The target was a putative DNA-binding protein from Micrococcales, possibly a single domain of it, with this sequence: MTAHEDPAVHANRRAQCELYGDTLEARLGAVRRAYGIPQRRLAQVLGVSAPMLSQLISARRVKMGNPLAYERMVELERRAGELARTDVETILGEVAAADITTTTQQRIRTGTAAPAVSGDEAAEMLSRGVDAEELRSAGDVLRASGAAPALLALIEAALGKGRNA

The starting minibinder had 72 residues arranged in four helices: SLENLDYLTNEEIEDKILEAIYSILELMGFSEEEIEKSFNEDFYKILEAMSKEELKRLYRIFYKMYKILKNN

This is the structural model for those sequences.
């Protein structure tokens, strides 16, 4: 359902305007249209994952956490004026290449494995709440792609608990 | 959720799957940087190859996992 705008989403759009001068839906949408590219391609160029970009555009997330992603969006906005004279893929490649030569500045924020759910407790909860066939199906998709290895490990742990119970 | 997925396009359901996985990883305590590395083009291509019924089933599985781990 396209729902209604959740009040939290509406507040997030205002916060984006305060941070970025407009909603990220407006700014990123304009970039997509100017370059004629799909959202997942834009995410790749910005150096963010597809779900992160989707959350930013829908304002389920306020802030671009990767500082290079914001700089790349600004650079794409600035270079849109070159599109009459320069190939789209050339500009995209040059903007994305900063990703290759400029370390995202980490600092290293290691994930806190966290306090919200312990790994063993999480596996137990999943083994009881999700059918083994469903867990296996989800695990197979992740395994085939190498995506989300920590989640795959959790799914495998949950399957092990069902086998041993 | 119980939202009627039949009205969504395949791409919209793919986005929901990706967002559910992202949210699960947040609940597990991973940083944004680590979660960003969890997604790759091979995964996007696998989702793009799925039928709408396969996508709906997969979304419901990840959404169920998210709800269980969120522990409401």
């Amino acid at each position: 359902m396209t729902a209604h705008e959740d009040p939290a989403v509406h507040a997030n759009r205002r916060a984006q305007c305060e941070l970025y001068g407009d909603t990220l839906e407006a700014r990123l949408g304009a970039v997509r249209r100017a370059y004629g590219i799909p959202q997942r391609r834009l995410a790749q160029v910005l150096g963010v994952s597809a779900p992160m970009l989707s959350q930013l555009i829908s304002a389920r997330r306020v802030k671009m956490g990767n500082p290079l992603a914001y700089e790349r969006m600004v650079e794409l906005e600035r270079r849109a004026g070159e599109l009459a004279r320069t190939d789209v893929e050339t500009i995209l490649g040059e903007v994305a290449a900063a990703d290759i030569t400029t370390t995202t500045q980490q600092r290293i924020r290691t994930g806190t494995a966290a306090p919200a759910v312990s790994g063993d407790e999480a596996a137990e909860m999943l083994s009881r709440g999700v059918d083994a066939e469903e867990l296996r199906s989800a695990g197979d998709v992740l395994r085939a792609s190498g995506a989300a290895p920590a989640l795959l490990a959790l799914i495998e742990a949950a399957l092990g608990k069902g086998r041993n119970a | 959720s119980l939202e009627n997925l039949d009205y969504l396009t395949n791409e919209e359901i793919e986005d929901k799957i990706l967002e559910a996985i992202y949210s699960i990883l947040e609940l597990m305590g991973f940083s944004e940087e680590e979660i960003e590395k969890s997604f790759n083009e091979d995964f996007y291509k696998i989702l793009e190859a799925m039928s709408k019924e396969e996508l709906k089933r997969l979304y419901r599985i990840f959404y169920k996992m998210y709800k269980i781990l969120k522990n409401n």

The site had two parts. One was a largely hydrophobic helical surface that included target L126, V141, L142, A150 and L151. The other combined target P51 and Q55 with the positively charged R40, R60 and R61. All structures and binding effects described here were computed, and none was measured experimentally. Each replacement was made in the binder, starting from the best design so far, and was kept only if predicted binding improved.

The first design changed M to I at position 65, and computed binding stayed about level. Both side chains reached from helix 4 to target L126 and I155. The branched isoleucine apparently covered this hydrophobic patch as well as the flexible methionine did.

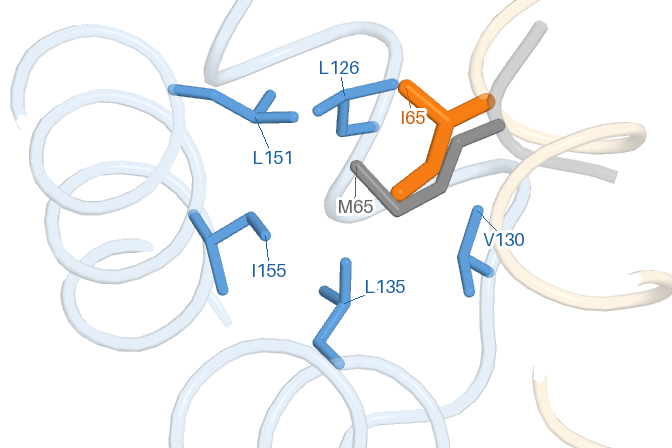
M to I at binder position 65, with the old side chain in gray, the new one in orange, and target residues including L126 and I155 in blue. Only one of the repeated predictions is pictured each time, with dashes for its possible hydrogen bonds; the description keeps to bonds found in a majority of the models.

Replacing D with N at position 15 had a neutral predicted effect. In helix 1, aspartate had only grazed target Q39 and S54, whereas asparagine rested against S54. Elsewhere, binder E41 gained a hydrogen bond to target Q44, while binder E26 lost its salt bridge to target R61. Gains and losses may have cancelled.

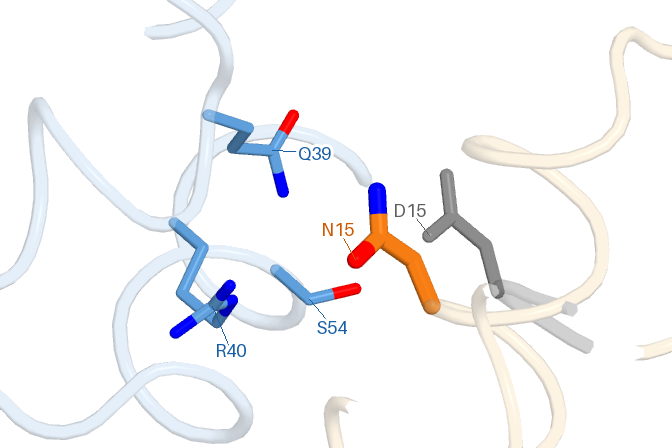
D to N at binder position 15, near target Q39, R40 and S54.

With L to V at position 25, predicted binding was essentially unchanged. This helix 1 leucine lay at the fringe of target A148, A150 and L151, and valine brushed only L151. There seemed to be little direct contact for a shorter side chain to lose.

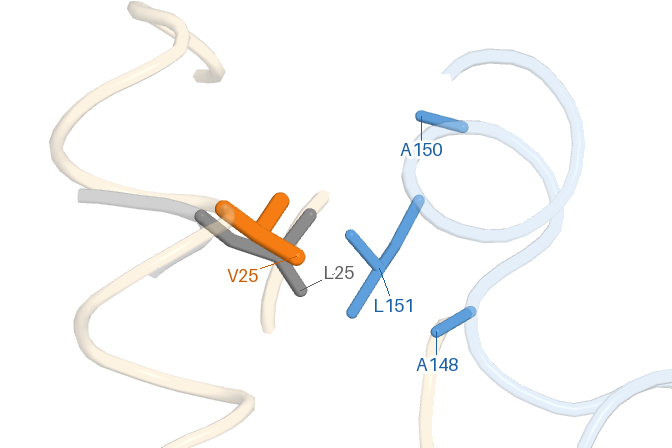
L to V at binder position 25, beside target A148, A150 and L151.

Changing E to P at position 41 was predicted to improve binding. Glutamate had scarcely reached target Q44, and proline made no lasting target contact, although binder E19 now packed against target P51. Position 41 began helix 3, and proline often suits the first turn of a helix, so it may have steadied the backbone there. This became the best design so far, and P41 was carried forward.

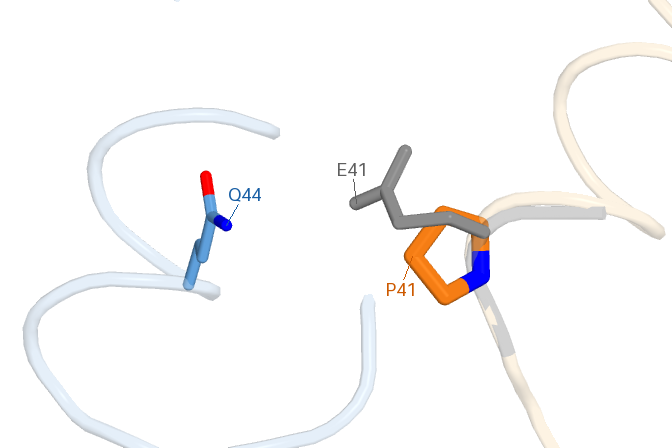
E to P at binder position 41, with target Q44.

The replacement of I with V at position 46 left computed binding much the same. Isoleucine in helix 3 had lain against target A144 and S145, while valine, one carbon smaller, only skimmed target V141 and S145. Binder M50 also lost contact with target V141. The contacts did not explain why this thinner packing was tolerated.

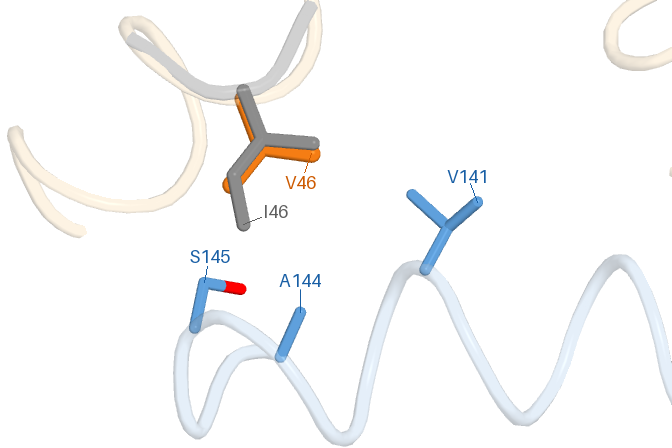
I to V at binder position 46, near target V141, A144 and S145.

A design with I to L at position 61 was a comparable predicted binder. In helix 4, leucine kept the contact with target E134 and added target A138, but binder K64 no longer rested on target V130. Moving the side chain's branch point appeared to trade one contact for another.

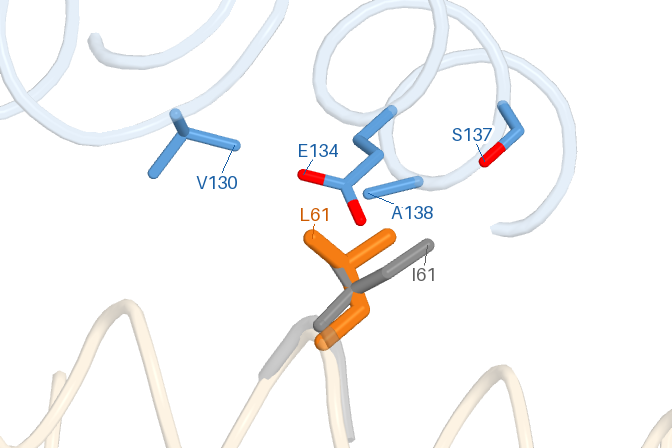
I to L at binder position 61, facing target V130, E134 and A138.

Computed binding held steady after S to P at position 38. Serine in helix 2 had packed against target A148 and shared a backbone hydrogen bond with it. Proline, which restricts the backbone and lacks an amide hydrogen, made only glancing contact with target A147 and A148. The hydrogen bond thus seemed dispensable in this setting.

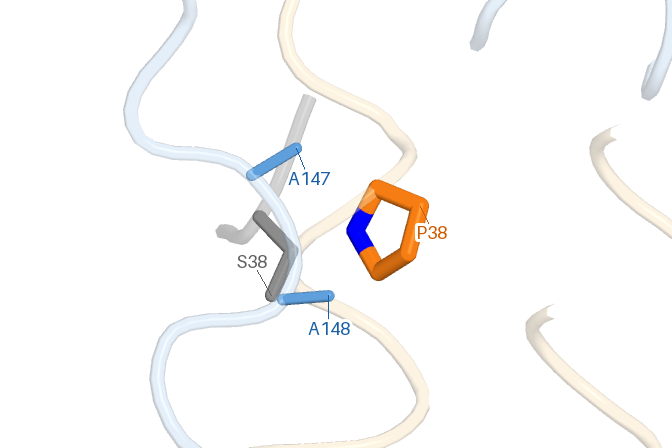
S to P at binder position 38, beside target A147 and A148.

Changing M to L at position 28 made no appreciable difference to predicted binding. Methionine in helix 1 had spanned target A150, L151 and L154, and the shorter leucine retained only L154. Keeping a hydrophobic group at this spot may have been sufficient.

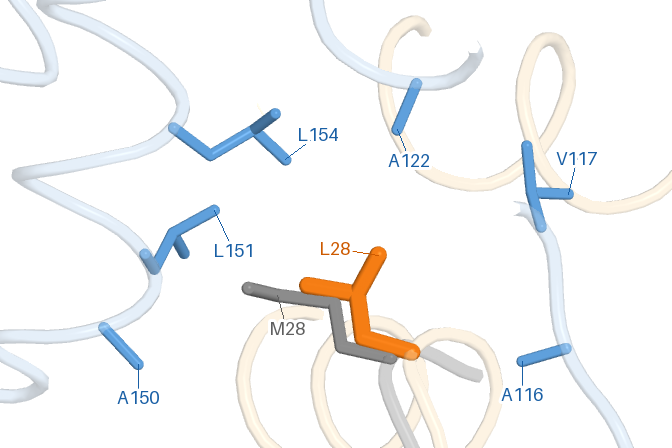
M to L at binder position 28, with target residues including A150, L151 and L154.

For F to H at position 39, the predicted effect was negative. From the loop before helix 3, phenylalanine had covered target S49 and P51, but histidine reached only S49. Binder Y44 also lost its hydrogen bond to the backbone of target A50. The smaller, more polar ring was probably a poorer partner for the nonpolar ring of the target's proline, and binder F39 stayed.

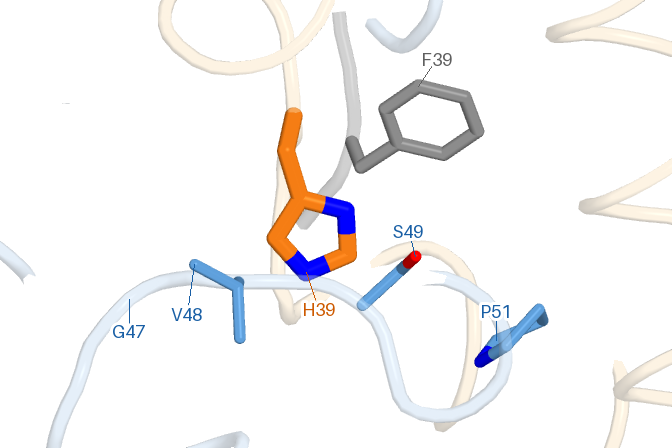
F to H at binder position 39, near target S49 and P51.

Replacing L with N at position 69 left predicted binding about where it was. Leucine had contacted target A122 and L126, while asparagine hardly reached L126. The position lay near the end of helix 4, where a polar group could perhaps face water at little cost.

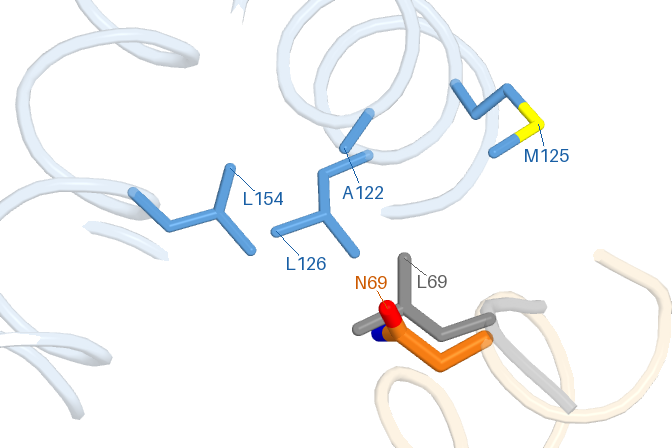
L to N at binder position 69, near target A122, M125 and L126.

Computed binding went down with E to P at position 26. Glutamate had formed a salt bridge with target R61, whereas proline merely brushed target Q55 and R60. Binder E19 also lost its contacts with target P51, S54 and Q55. Besides removing a charge, proline probably disturbed helix 1, since this far into a helix the backbone amide normally donates a hydrogen bond.

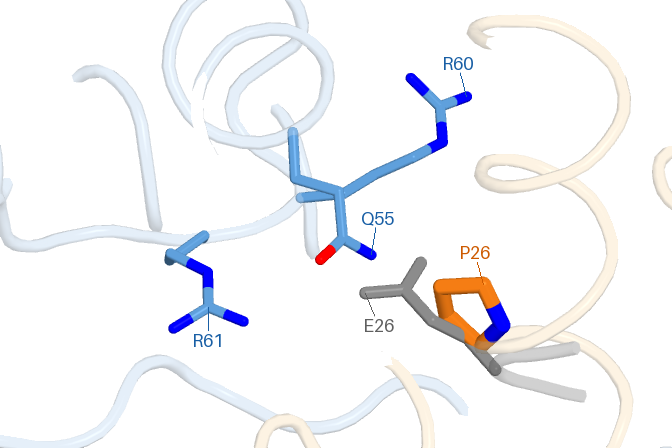
E to P at binder position 26, with target Q55, R60 and R61.

The design with D to F at position 15 was a better predicted binder. In the design carrying P41, aspartate had formed a salt bridge with target R40; phenylalanine instead lay against target Q55 and R60. The gain came even though binder E14 lost its salt bridge to target R40 and binder E19 its hydrogen bond to target S54. An aromatic ring offers a broad face to glutamine and arginine side chains. Since asparagine had earlier removed the charge without benefit, the ring was the likelier cause. F15 joined P41 in the best design so far.

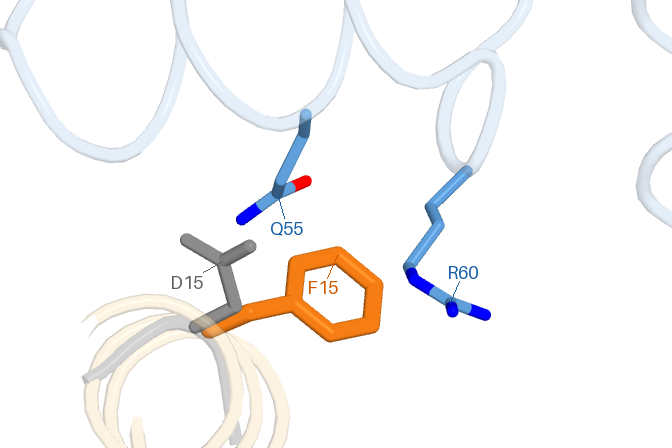
D to F at binder position 15, beside target Q55 and R60, with the old binder overlaid on the new pose.

The predicted effect of K to R at position 64 was neutral. Both residues extended from helix 4 along target V130 and formed a salt bridge with target E134, suggesting that either long, positively charged side chain could serve.

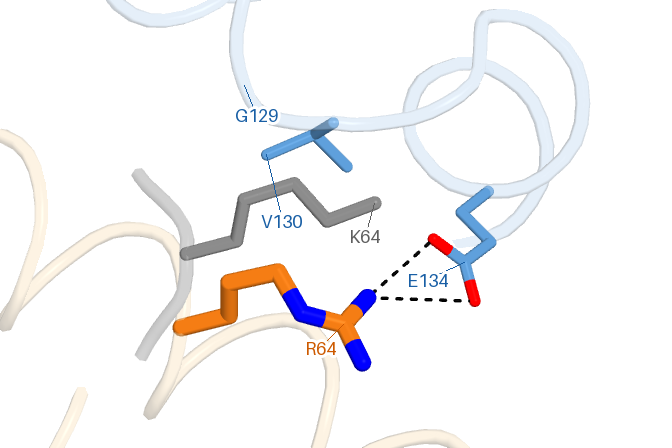
K to R at binder position 64, facing target V130 and E134.

Replacing F with V at position 30 was predicted to impair binding. Phenylalanine, in the loop after helix 1, had sat against target A150, which valine could scarcely reach. Alanine projects very little, so covering it may have required a large side chain. New contacts elsewhere, including binder Y22 with target P51, did not compensate.

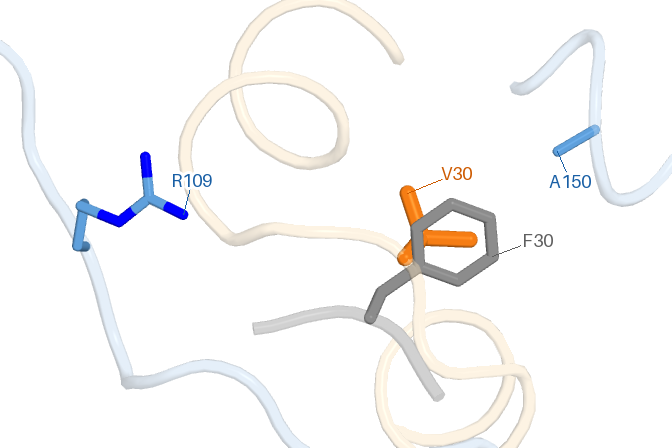
F to V at binder position 30, near target R109 and A150.

After Y to N at position 44, computed binding was about the same. Tyrosine in helix 3 had leaned on target P51, while asparagine found no stable partner, and the binder shifted on the target. The contacts gave no clear reason why losing this ring cost so little.

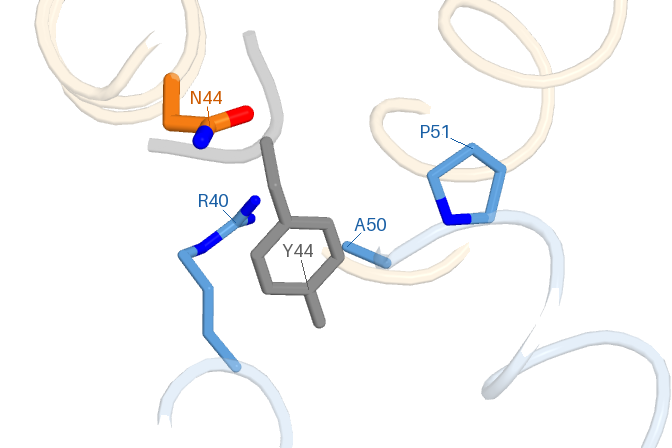
Y to N at binder position 44, with target R40, A50 and P51.

Changing E to F at position 48 produced a similar predicted binder. Glutamate in helix 3 had packed against target R40 and formed a salt bridge with it. Phenylalanine made no persistent target contact, and the pose changed. The salt bridge appeared not to be essential, though the shift complicated the comparison.

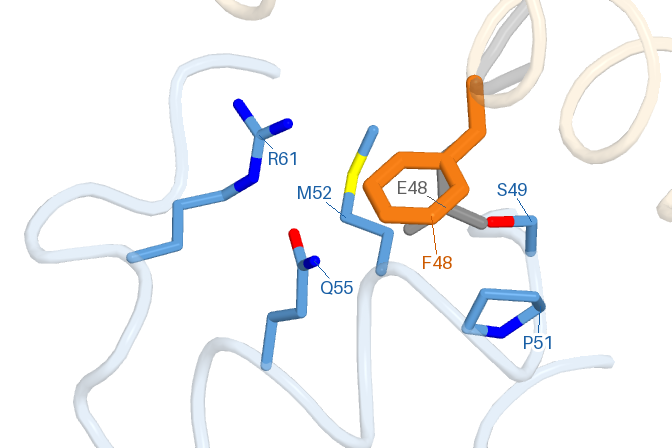
E to F at binder position 48, with target P51, M52 and Q55 and the old binder overlaid on the new pose.

With L to T at position 47, computed binding went down sharply. Neither residue in helix 3 made steady contact with the target, yet the binder moved, and its S38, D42 and M50 lost their packing against target A148, S145 and V141, respectively. Leucine may have supported the binder's own core, a role ill suited to threonine, which is smaller, more polar and less favorable in helices.

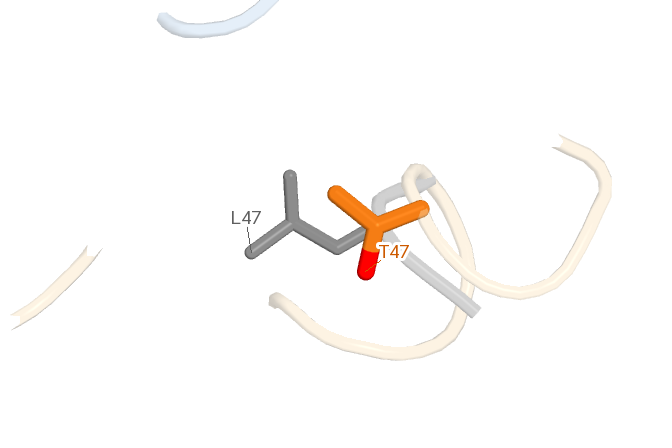
L to T at binder position 47, with the old binder overlaid on the new pose and no target residue near enough to draw.

The replacement of F with Q at position 15 had a strongly negative predicted effect. The ring's packing against target Q55 and R60 gave way to faint contact with target Q39 and S54, and the binder shifted. Binder E19 regained its hydrogen bond to target S54 without rescuing the design. Together with aspartate and asparagine, glutamine suggested that these polar side chains could not match a broad nonpolar ring here.

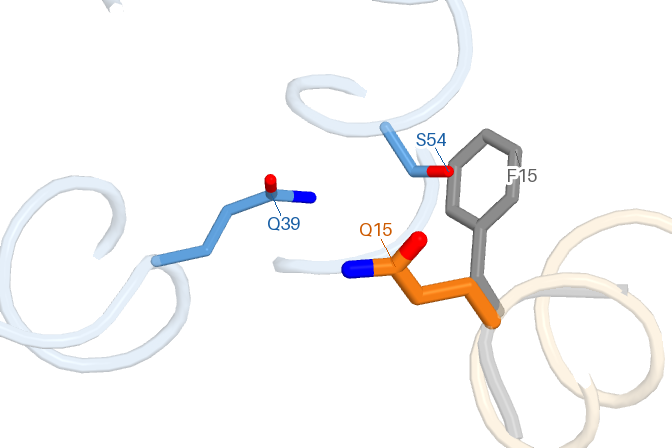
F to Q at binder position 15, near target Q39 and S54, with the old binder overlaid on the new pose.

A design carrying L to E at position 18 was a poorer predicted binder. Leucine in helix 1 had rested on target P51. In a shifted pose, glutamate formed a salt bridge with target R32, touched target P38 and hydrogen bonded to the backbone of target Q39, while binder M50 left target V141. The new polar contacts apparently did not repay the lost hydrophobic packing, perhaps because drawing a charged group out of water is costly.

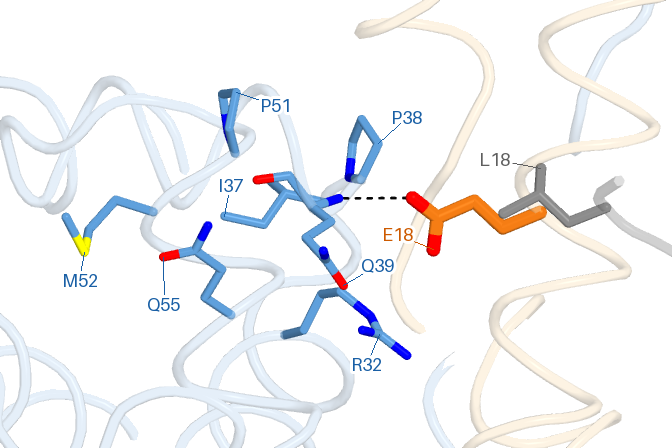
L to E at binder position 18, with target residues including R32, P38, Q39 and P51.

The best design overall combined E to P at position 41 with D to F at position 15. It was a far better predicted binder than the start, with a confidently modelled interface and this sequence: SLENLDYLTNEEIEFKILEAIYSILELMGFSEEEIEKSFNPDFYKILEAMSKEELKRLYRIFYKMYKILKNN

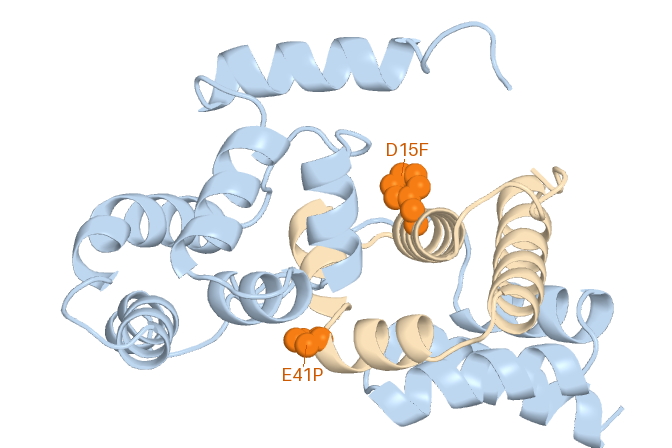
The final complex, with the target in pale blue, the binder in pale orange, and the side chains of binder F15 and P41 as orange spheres.

The predictions favored nonpolar packing across both parts of the site: an aromatic ring at binder position 15 against target Q55 and R60, leucine at 18 against target P51, and phenylalanine at loop positions 30 and 39. They also favored proline at 41 and leucine at 47, probably to hold the binder's shape. Binder I21, F43, L58, F62 and I68 covered much of the hydrophobic surface, although their importance was not tested. Similar hydrophobic residues were tolerated at binder positions 28, 46, 61 and 65, as was either lysine or arginine at 64, opposite target E134.

The predictions argued against proline late in helix 1, a small side chain at binder position 30, and more polar residues at 15, 18, 39 or 47, even where the replacement brought a new salt bridge or the original residue had no steady contact with the target.